Antibody mutations against bacterial PhnB protein

Target sequence (residues cited without a prefix): MIYADDADAAVERAVKAGAKVVQPVEDQFWGDRMGTVVDPFGHKWMLGTHKEDVSPEEMQRRGDEWVQSQMK

Starting antibody Fv (heavy chain H: and light chain L:, each numbered sequentially): VH: QVQLVQSGAEVKKPGASVKVSCKASGYTFTSSFMHWVRQAPGQGLEWMGETLPSVDYATYNEKFKGKATMTRDTSTSTAYMELSSLRSEDTAVYYCTIDDTGLMAMYYWGQGTLVTVSS VL: DIVMTQTPLSLSVTPGQPASISCRSSQSVKYFGGLIFLEWYLQKPGQSPKLLIYKASFRLSGVPDRFSGSGSGTDFTLKISRVEAEDVGVYYCFQDLGYQNTFGQGTKLEIK

All structures and binding effects here are computed estimates, and none has been tested by experiment.

Round 1. Mutating H:leucine 103 to isoleucine and L:phenylalanine 58 to tyrosine is computed to be neutral, so the starting design stays. In CDR-H3, H:Ile103 keeps the leucine's contacts with Phe29 and Trp66. In CDR-L2, L:Tyr58 still lies against helix residues Pro56, Met59 and Gln60. Similar side chains appear to do similar jobs.

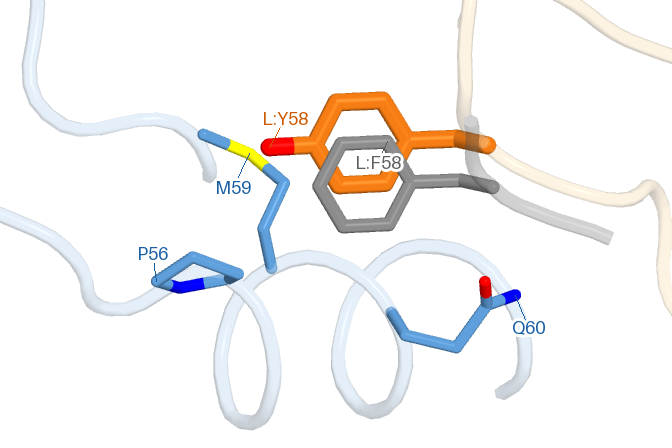
L:phenylalanine 58 to tyrosine beside Pro56, Met59 and Gln60, with the old side chain gray, the new one orange and the target blue. In every panel, a dashed line is a polar contact in that particular model; some don't hold up in repeat predictions, and the text doesn't count them.

Round 2. H:aspartate 100 to tryptophan and H:threonine 101 to valine, both in CDR-H3, make little computed difference and are dropped. The positions still touch Trp66 and Gln23 respectively. However, H:Tyr107 leaves Trp66 and H:Tyr108 loses its hydrogen bond to Gln70, which may cancel any benefit from the added nonpolar surface.

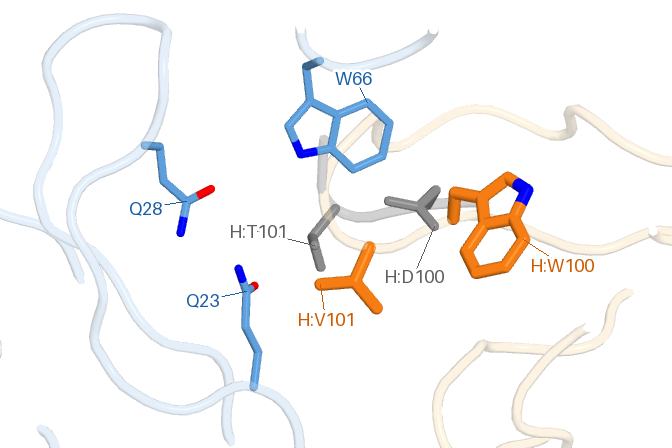
H:aspartate 100 to tryptophan and H:threonine 101 to valine, with Gln23, Gln28 and Trp66.

Round 3. With H:phenylalanine 33 to tyrosine and L:tyrosine 54 to tryptophan, the computed outcome is level, and neither is kept. The larger framework residue L:Trp54 packs against Phe29, Trp66 and Val67, where tyrosine only grazed the target. But the pose shifts: H:Tyr33 in CDR-H1 keeps Lys44 without Gln23, and H:Leu103 leaves Phe29. Contacts seem traded rather than added.

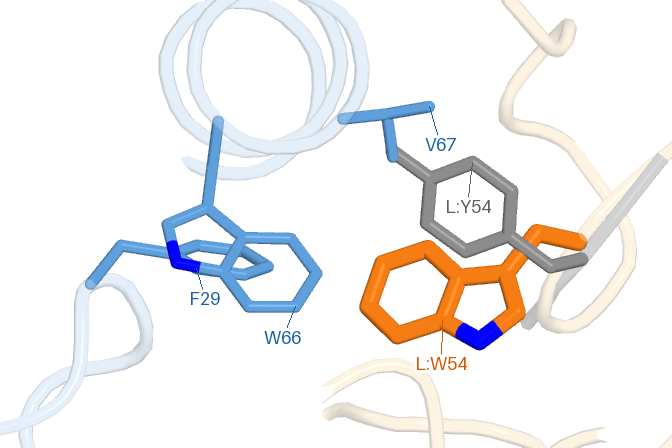
L:tyrosine 54 to tryptophan near Phe29, Trp66 and Val67, with the old binder overlaid on the new pose.

Round 4. H:serine 54 to threonine with L:phenylalanine 32 to asparagine is computed to be neutral and is set aside. Either residue at H:54 in CDR-H2 only brushes Val22. In CDR-L1, L:Asn32 gives up the ring's packing on Met1 and Tyr3, suggesting that this packing is dispensable.

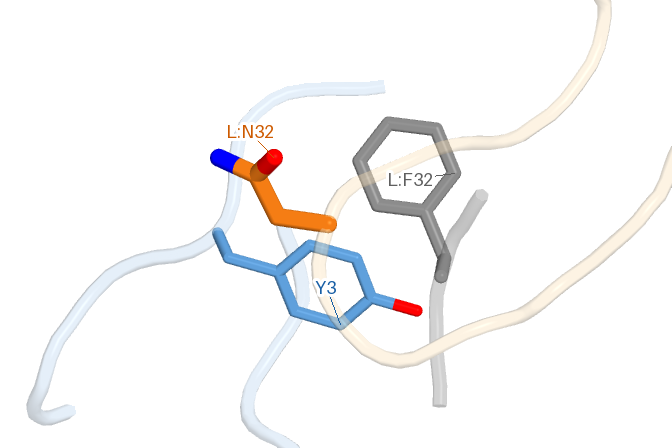
L:phenylalanine 32 to asparagine near Tyr3, with the old binder overlaid on the new pose.

Round 5. The computed effect of H:serine 32 to proline and L:leucine 35 to valine is negligible, and the start is retained. H:32 makes no lasting contact before or after. In CDR-L1, the shorter L:Val35 still reaches Trp30, so a small aliphatic group seems sufficient.

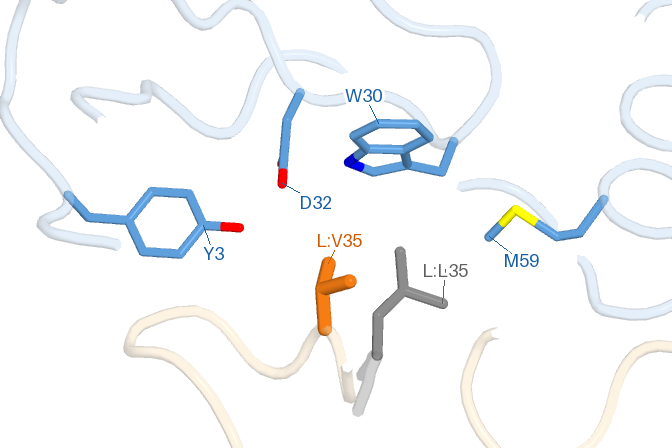
L:leucine 35 to valine among Tyr3, Trp30, Asp32 and Met59.

Round 6. L:phenylalanine 32 to isoleucine plus L:phenylalanine 58 to tyrosine is computed to be neutral and is not adopted. L:Ile32 holds Tyr3 but loses Met1, while neighboring L:Tyr31 settles against Tyr3, perhaps compensating. L:Tyr58 again preserves the helix contacts.

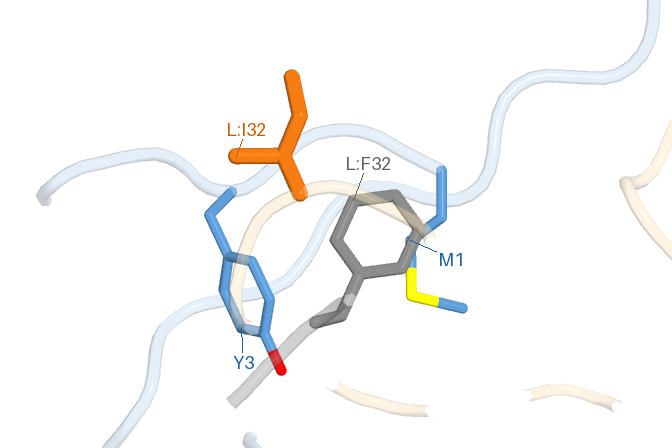
L:phenylalanine 32 to isoleucine beside Met1 and Tyr3, with the old binder overlaid on the new pose.

Round 7. H:glycine 102 to aspartate together with L:tyrosine 54 to phenylalanine is computed to be unfavorable, and both are discarded. The variant cannot be placed reliably, so its contacts are unknown. H:Gly102 in CDR-H3 sits near Phe29, Trp30 and Trp66, where a charge would plausibly fit poorly, although the lost hydroxyl at L:54 could also matter.

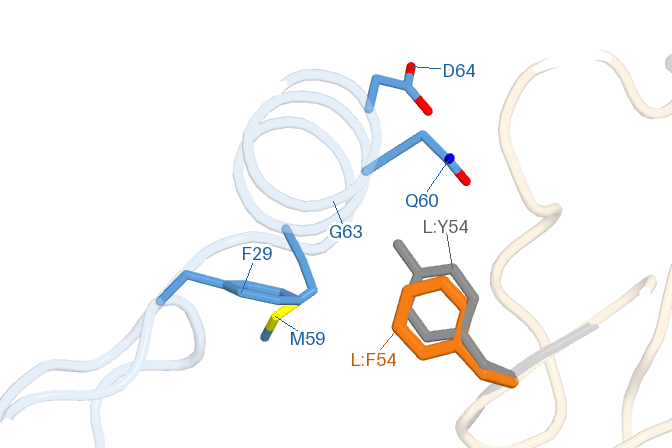
L:tyrosine 54 to phenylalanine near Phe29, Met59 and Gln60, with the variant overlaid on the earlier design's pose.

Round 8. L:tyrosine 31 to phenylalanine together with L:serine 57 to phenylalanine is computed to be favorable, giving a new best design so far. Neither original residue made steady contact. L:Phe31 now packs against Met1, Ile2 and Tyr3, a largely nonpolar patch that may prefer a ring without a hydroxyl. L:Phe57 in CDR-L2 only skims Gln60. Elsewhere, H:Asp100 gains a hydrogen bond to Trp66, H:Leu103 trades Phe29 for Val67, and L:Phe37 replaces H:Met104 on Met46. The credit belongs to the pair.

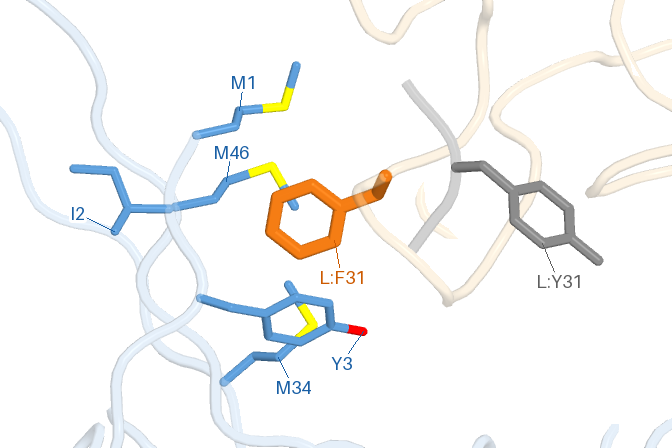
L:tyrosine 31 to phenylalanine with Met1, Ile2, Tyr3, Met34 and Met46.

Round 9. For H:proline 53 to phenylalanine and L:phenylalanine 58 to leucine, the computed effect is strongly favorable, and both join the best design so far. L:Leu58 keeps Met59 and Gln60, while L:Phe57 takes over Pro56 and L:Tyr54 reaches Phe29. The smaller leucine may let its neighbors settle against the target. H:53 makes no steady contact as either residue, but H:Ser31 gains a backbone hydrogen bond to Gln23, so replacing the CDR-H2 proline could act indirectly. The contributions cannot be separated.

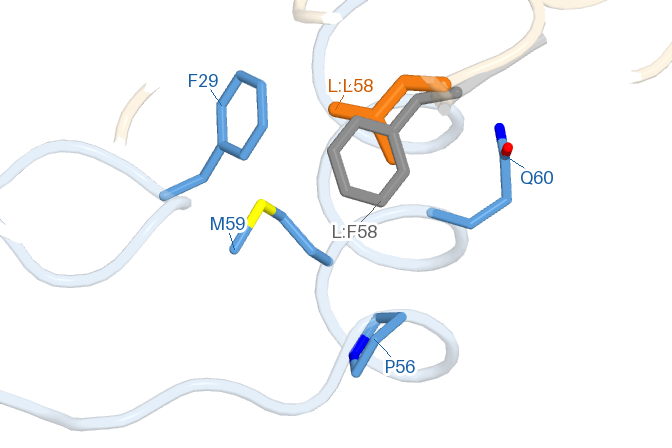
L:phenylalanine 58 to leucine with Phe29, Pro56, Met59 and Gln60.

Round 10. H:serine 31 to histidine and H:leucine 52 to isoleucine are computed to be neutral together and are not carried forward. In CDR-H1, H:His31 preserves the serine's hydrogen bonds to Val22 and Gln23 and adds packing on Val22 and Pro24. H:Ile52 covers Val22 as leucine does. The extra contact brings no evident gain.

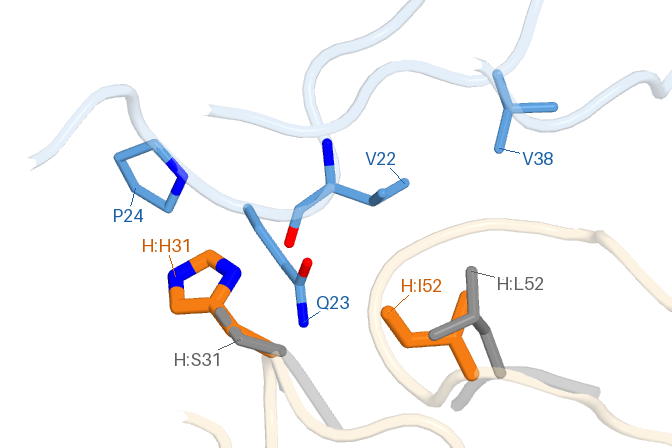
H:serine 31 to histidine and H:leucine 52 to isoleucine near Val22, Gln23, Pro24 and Val38.

Round 11. H:methionine 104 to tyrosine, with L:leucine 58 back to phenylalanine, is computed to be strongly unfavorable and is rejected. H:Tyr104 in CDR-H3 adds Gln23 and Met34 to the methionine's partners, Trp30 and Met46. Yet L:Phe58 loses Gln60, L:Phe57 leaves Pro56, L:Lys55 leaves Trp30, and H:Asp100 stops packing on Trp66. Either rigid ring may crowd a site that a flexible aliphatic chain fits.

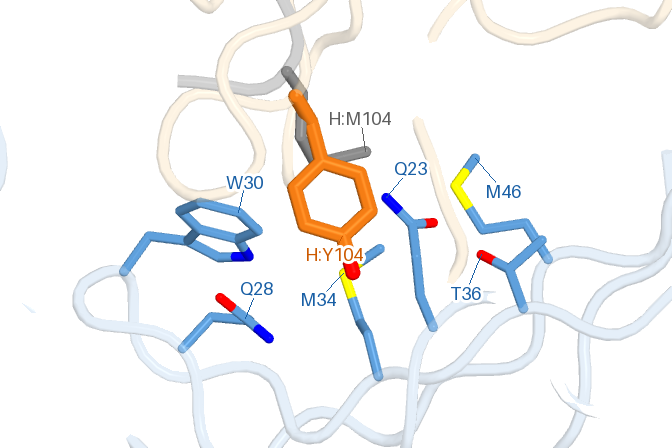
H:methionine 104 to tyrosine among Gln23, Trp30, Met34 and Met46.

Round 12. Computed binding hardly moves with L:phenylalanine 32 to proline and L:phenylalanine 57 to arginine, so both phenylalanines stay. L:Pro32 loses Ile2 and Gly48 but keeps Tyr3 and forms a backbone hydrogen bond to it. L:Arg57 still rests on Pro56, presumably through its aliphatic stem. Neither position appears to need an aromatic ring.

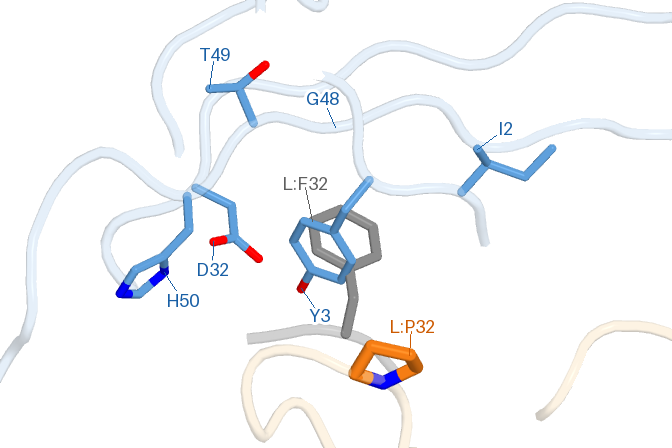
L:phenylalanine 32 to proline near Ile2, Tyr3 and Gly48.

Round 13. H:aspartate 100 to leucine combined with L:phenylalanine 57 to tryptophan is computed to be unfavorable, leaving the best design so far unchanged. H:Leu100 packs on Trp66, but its side chain cannot hydrogen-bond as aspartate does. L:Trp57 extends from Pro56 to Met59. The lost bond or the added bulk may be responsible.

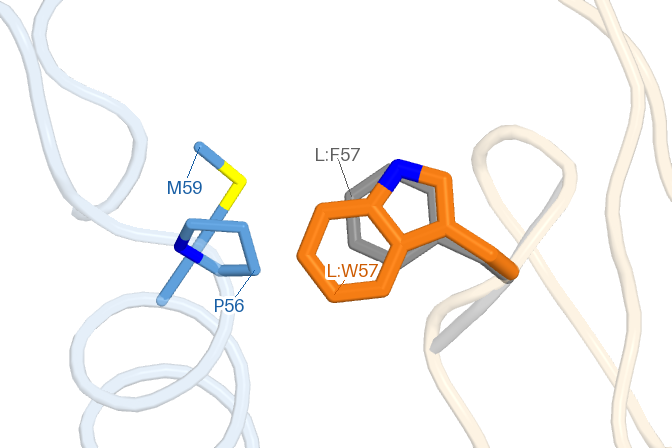
L:phenylalanine 57 to tryptophan beside Pro56 and Met59.

Round 14. The pairing of H:tyrosine 57 to threonine and L:glycine 33 to threonine is computed to be unfavorable and is dropped. H:Tyr57 in CDR-H2 covers Val38, Gly42 and Lys44 on the target's strands, which the short threonine hardly reaches. In CDR-L1, L:Thr33 gains a hydrogen bond to Tyr3 and packs on Tyr3 and His50, where glycine only brushed His50. Losing the ring probably outweighs these gains, though the glycine's flexibility may also count.

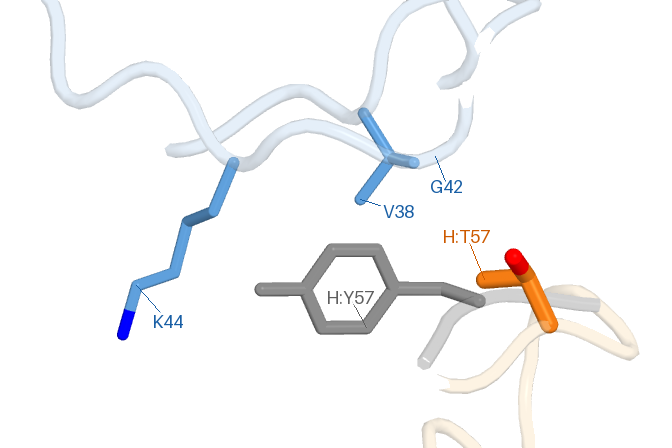
H:tyrosine 57 to threonine facing Val38, Gly42 and Lys44.

Round 15. H:glycine 102 to alanine with H:leucine 103 to aspartate is computed to be strongly unfavorable, and neither is kept. H:Asp103 abandons the leucine's partners, Trp66 and Val67, and H:Ala102 makes only glancing contacts. H:Met104 also loses Trp30, and the H:Asp100 hydrogen bond disappears. As in round 7, glycine is replaced and an acid enters this stretch, and either could disturb its fit against nonpolar residues.

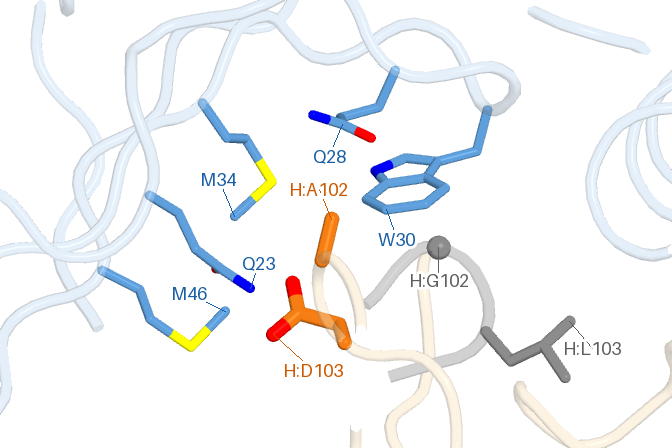
H:glycine 102 to alanine and H:leucine 103 to aspartate near Gln23, Gln28 and Trp30, with the old binder overlaid on the new pose.

Round 16. Changing H:aspartate 100 to asparagine and L:leucine 35 to tyrosine is computed to be unfavorable, so both are discarded. H:Asn100 stays against Trp66 without the hydrogen bond, consistent with an amide being a weaker acceptor than a carboxylate. L:Tyr35 still touches Trp30, though its bulk may suit the site less than leucine or valine.

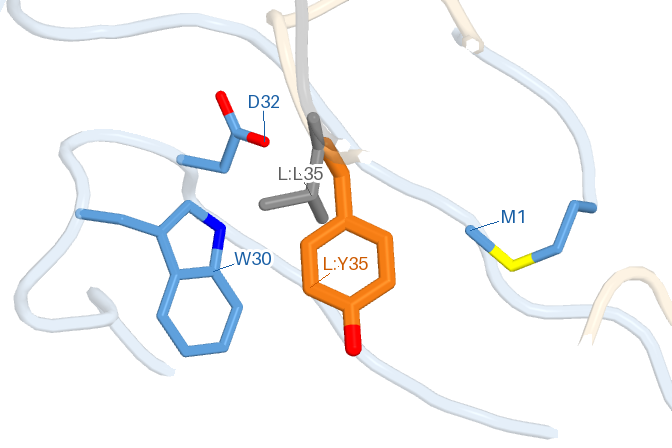
L:leucine 35 to tyrosine with Met1, Trp30 and Asp32.

Round 17. L:phenylalanine 37 to methionine and L:leucine 60 to lysine are computed to be neutral and are not adopted. L:Met37 in CDR-L1 loses Met46, and L:Lys60 in CDR-L2 loses a faint contact with Val67. The H:Asp100 hydrogen bond goes too, so it is not indispensable. New packing of H:Leu103 and L:Leu58 on Phe29 may compensate.

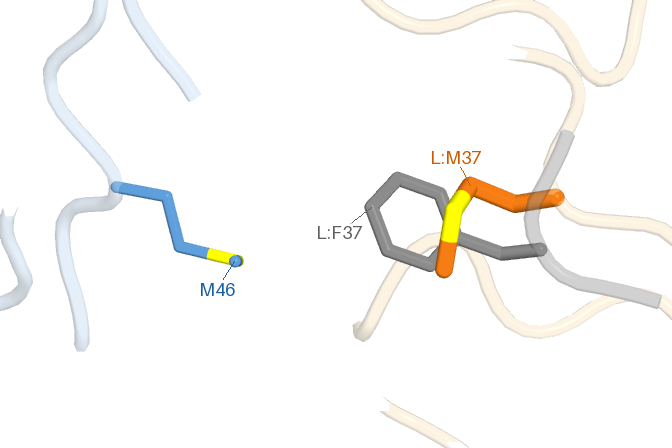
L:phenylalanine 37 to methionine near Met46.

Round 18. L:leucine 60 to tryptophan with L:leucine 97 to tyrosine is computed to be unfavorable and is rejected. L:Trp60 packs on Val67 while H:Leu103 loses it, suggesting competition for that surface. L:97 in CDR-L3 makes no steady contact either way. Hydrogen bonds to Gln23 and Trp66 vanish, but they also do in round 17, so they alone do not explain the result.

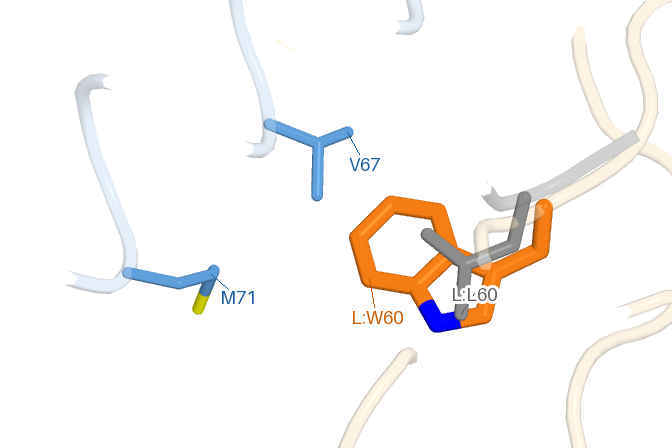
L:leucine 60 to tryptophan beside Val67 and Met71.

The best design overall comes from round 9 and is computed to be far more favorable than the start, with a confidently predicted interface. It carries H:Phe53, L:Phe31, L:Phe57 and L:Leu58.

Final sequence: VH: QVQLVQSGAEVKKPGASVKVSCKASGYTFTSSFMHWVRQAPGQGLEWMGETLFSVDYATYNEKFKGKATMTRDTSTSTAYMELSSLRSEDTAVYYCTIDDTGLMAMYYWGQGTLVTVSS VL: DIVMTQTPLSLSVTPGQPASISCRSSQSVKFFGGLIFLEWYLQKPGQSPKLLIYKAFLRLSGVPDRFSGSGSGTDFTLKISRVEAEDVGVYYCFQDLGYQNTFGQGTKLEIK

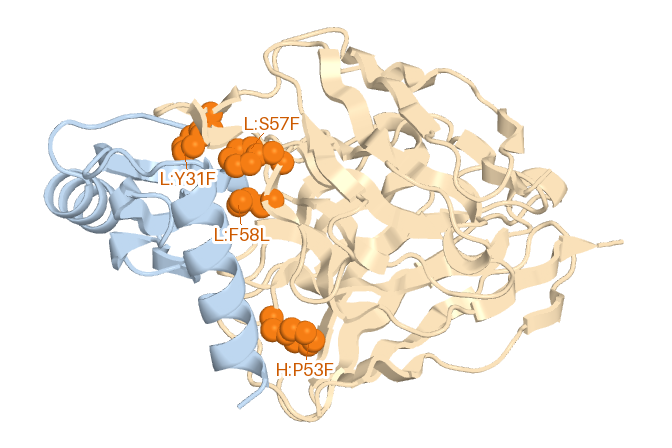
The final complex, with the target pale blue, the binder pale orange and side chains that differ from the start as orange spheres.

The predictions favor nonpolar side chains of fitting size, with most evidence coming from paired mutations. CDR-H3 does best with H:Gly102, an aliphatic H:103 against Trp66 and Val67, and flexible H:Met104 on Trp30 and Met46. The light chain is favored with L:Phe31 at Met1, a modest aliphatic L:35 on Trp30, and L:Leu58 on Met59 and Gln60, beside a long or aromatic L:57 on Pro56. On the strands, H:Tyr57 is worth keeping over Val38, as is the untested salt bridge from H:Glu50 to Lys44. Aspartate is the preferred choice at H:100 beside Trp66, while L:32 tolerates varied chemistry.

The predictions disfavor acids at H:102 and H:103, shortening H:57, and large rings at H:104, L:35 and L:60. Extra contact at one position appears to be worth little when it costs the neighbors theirs.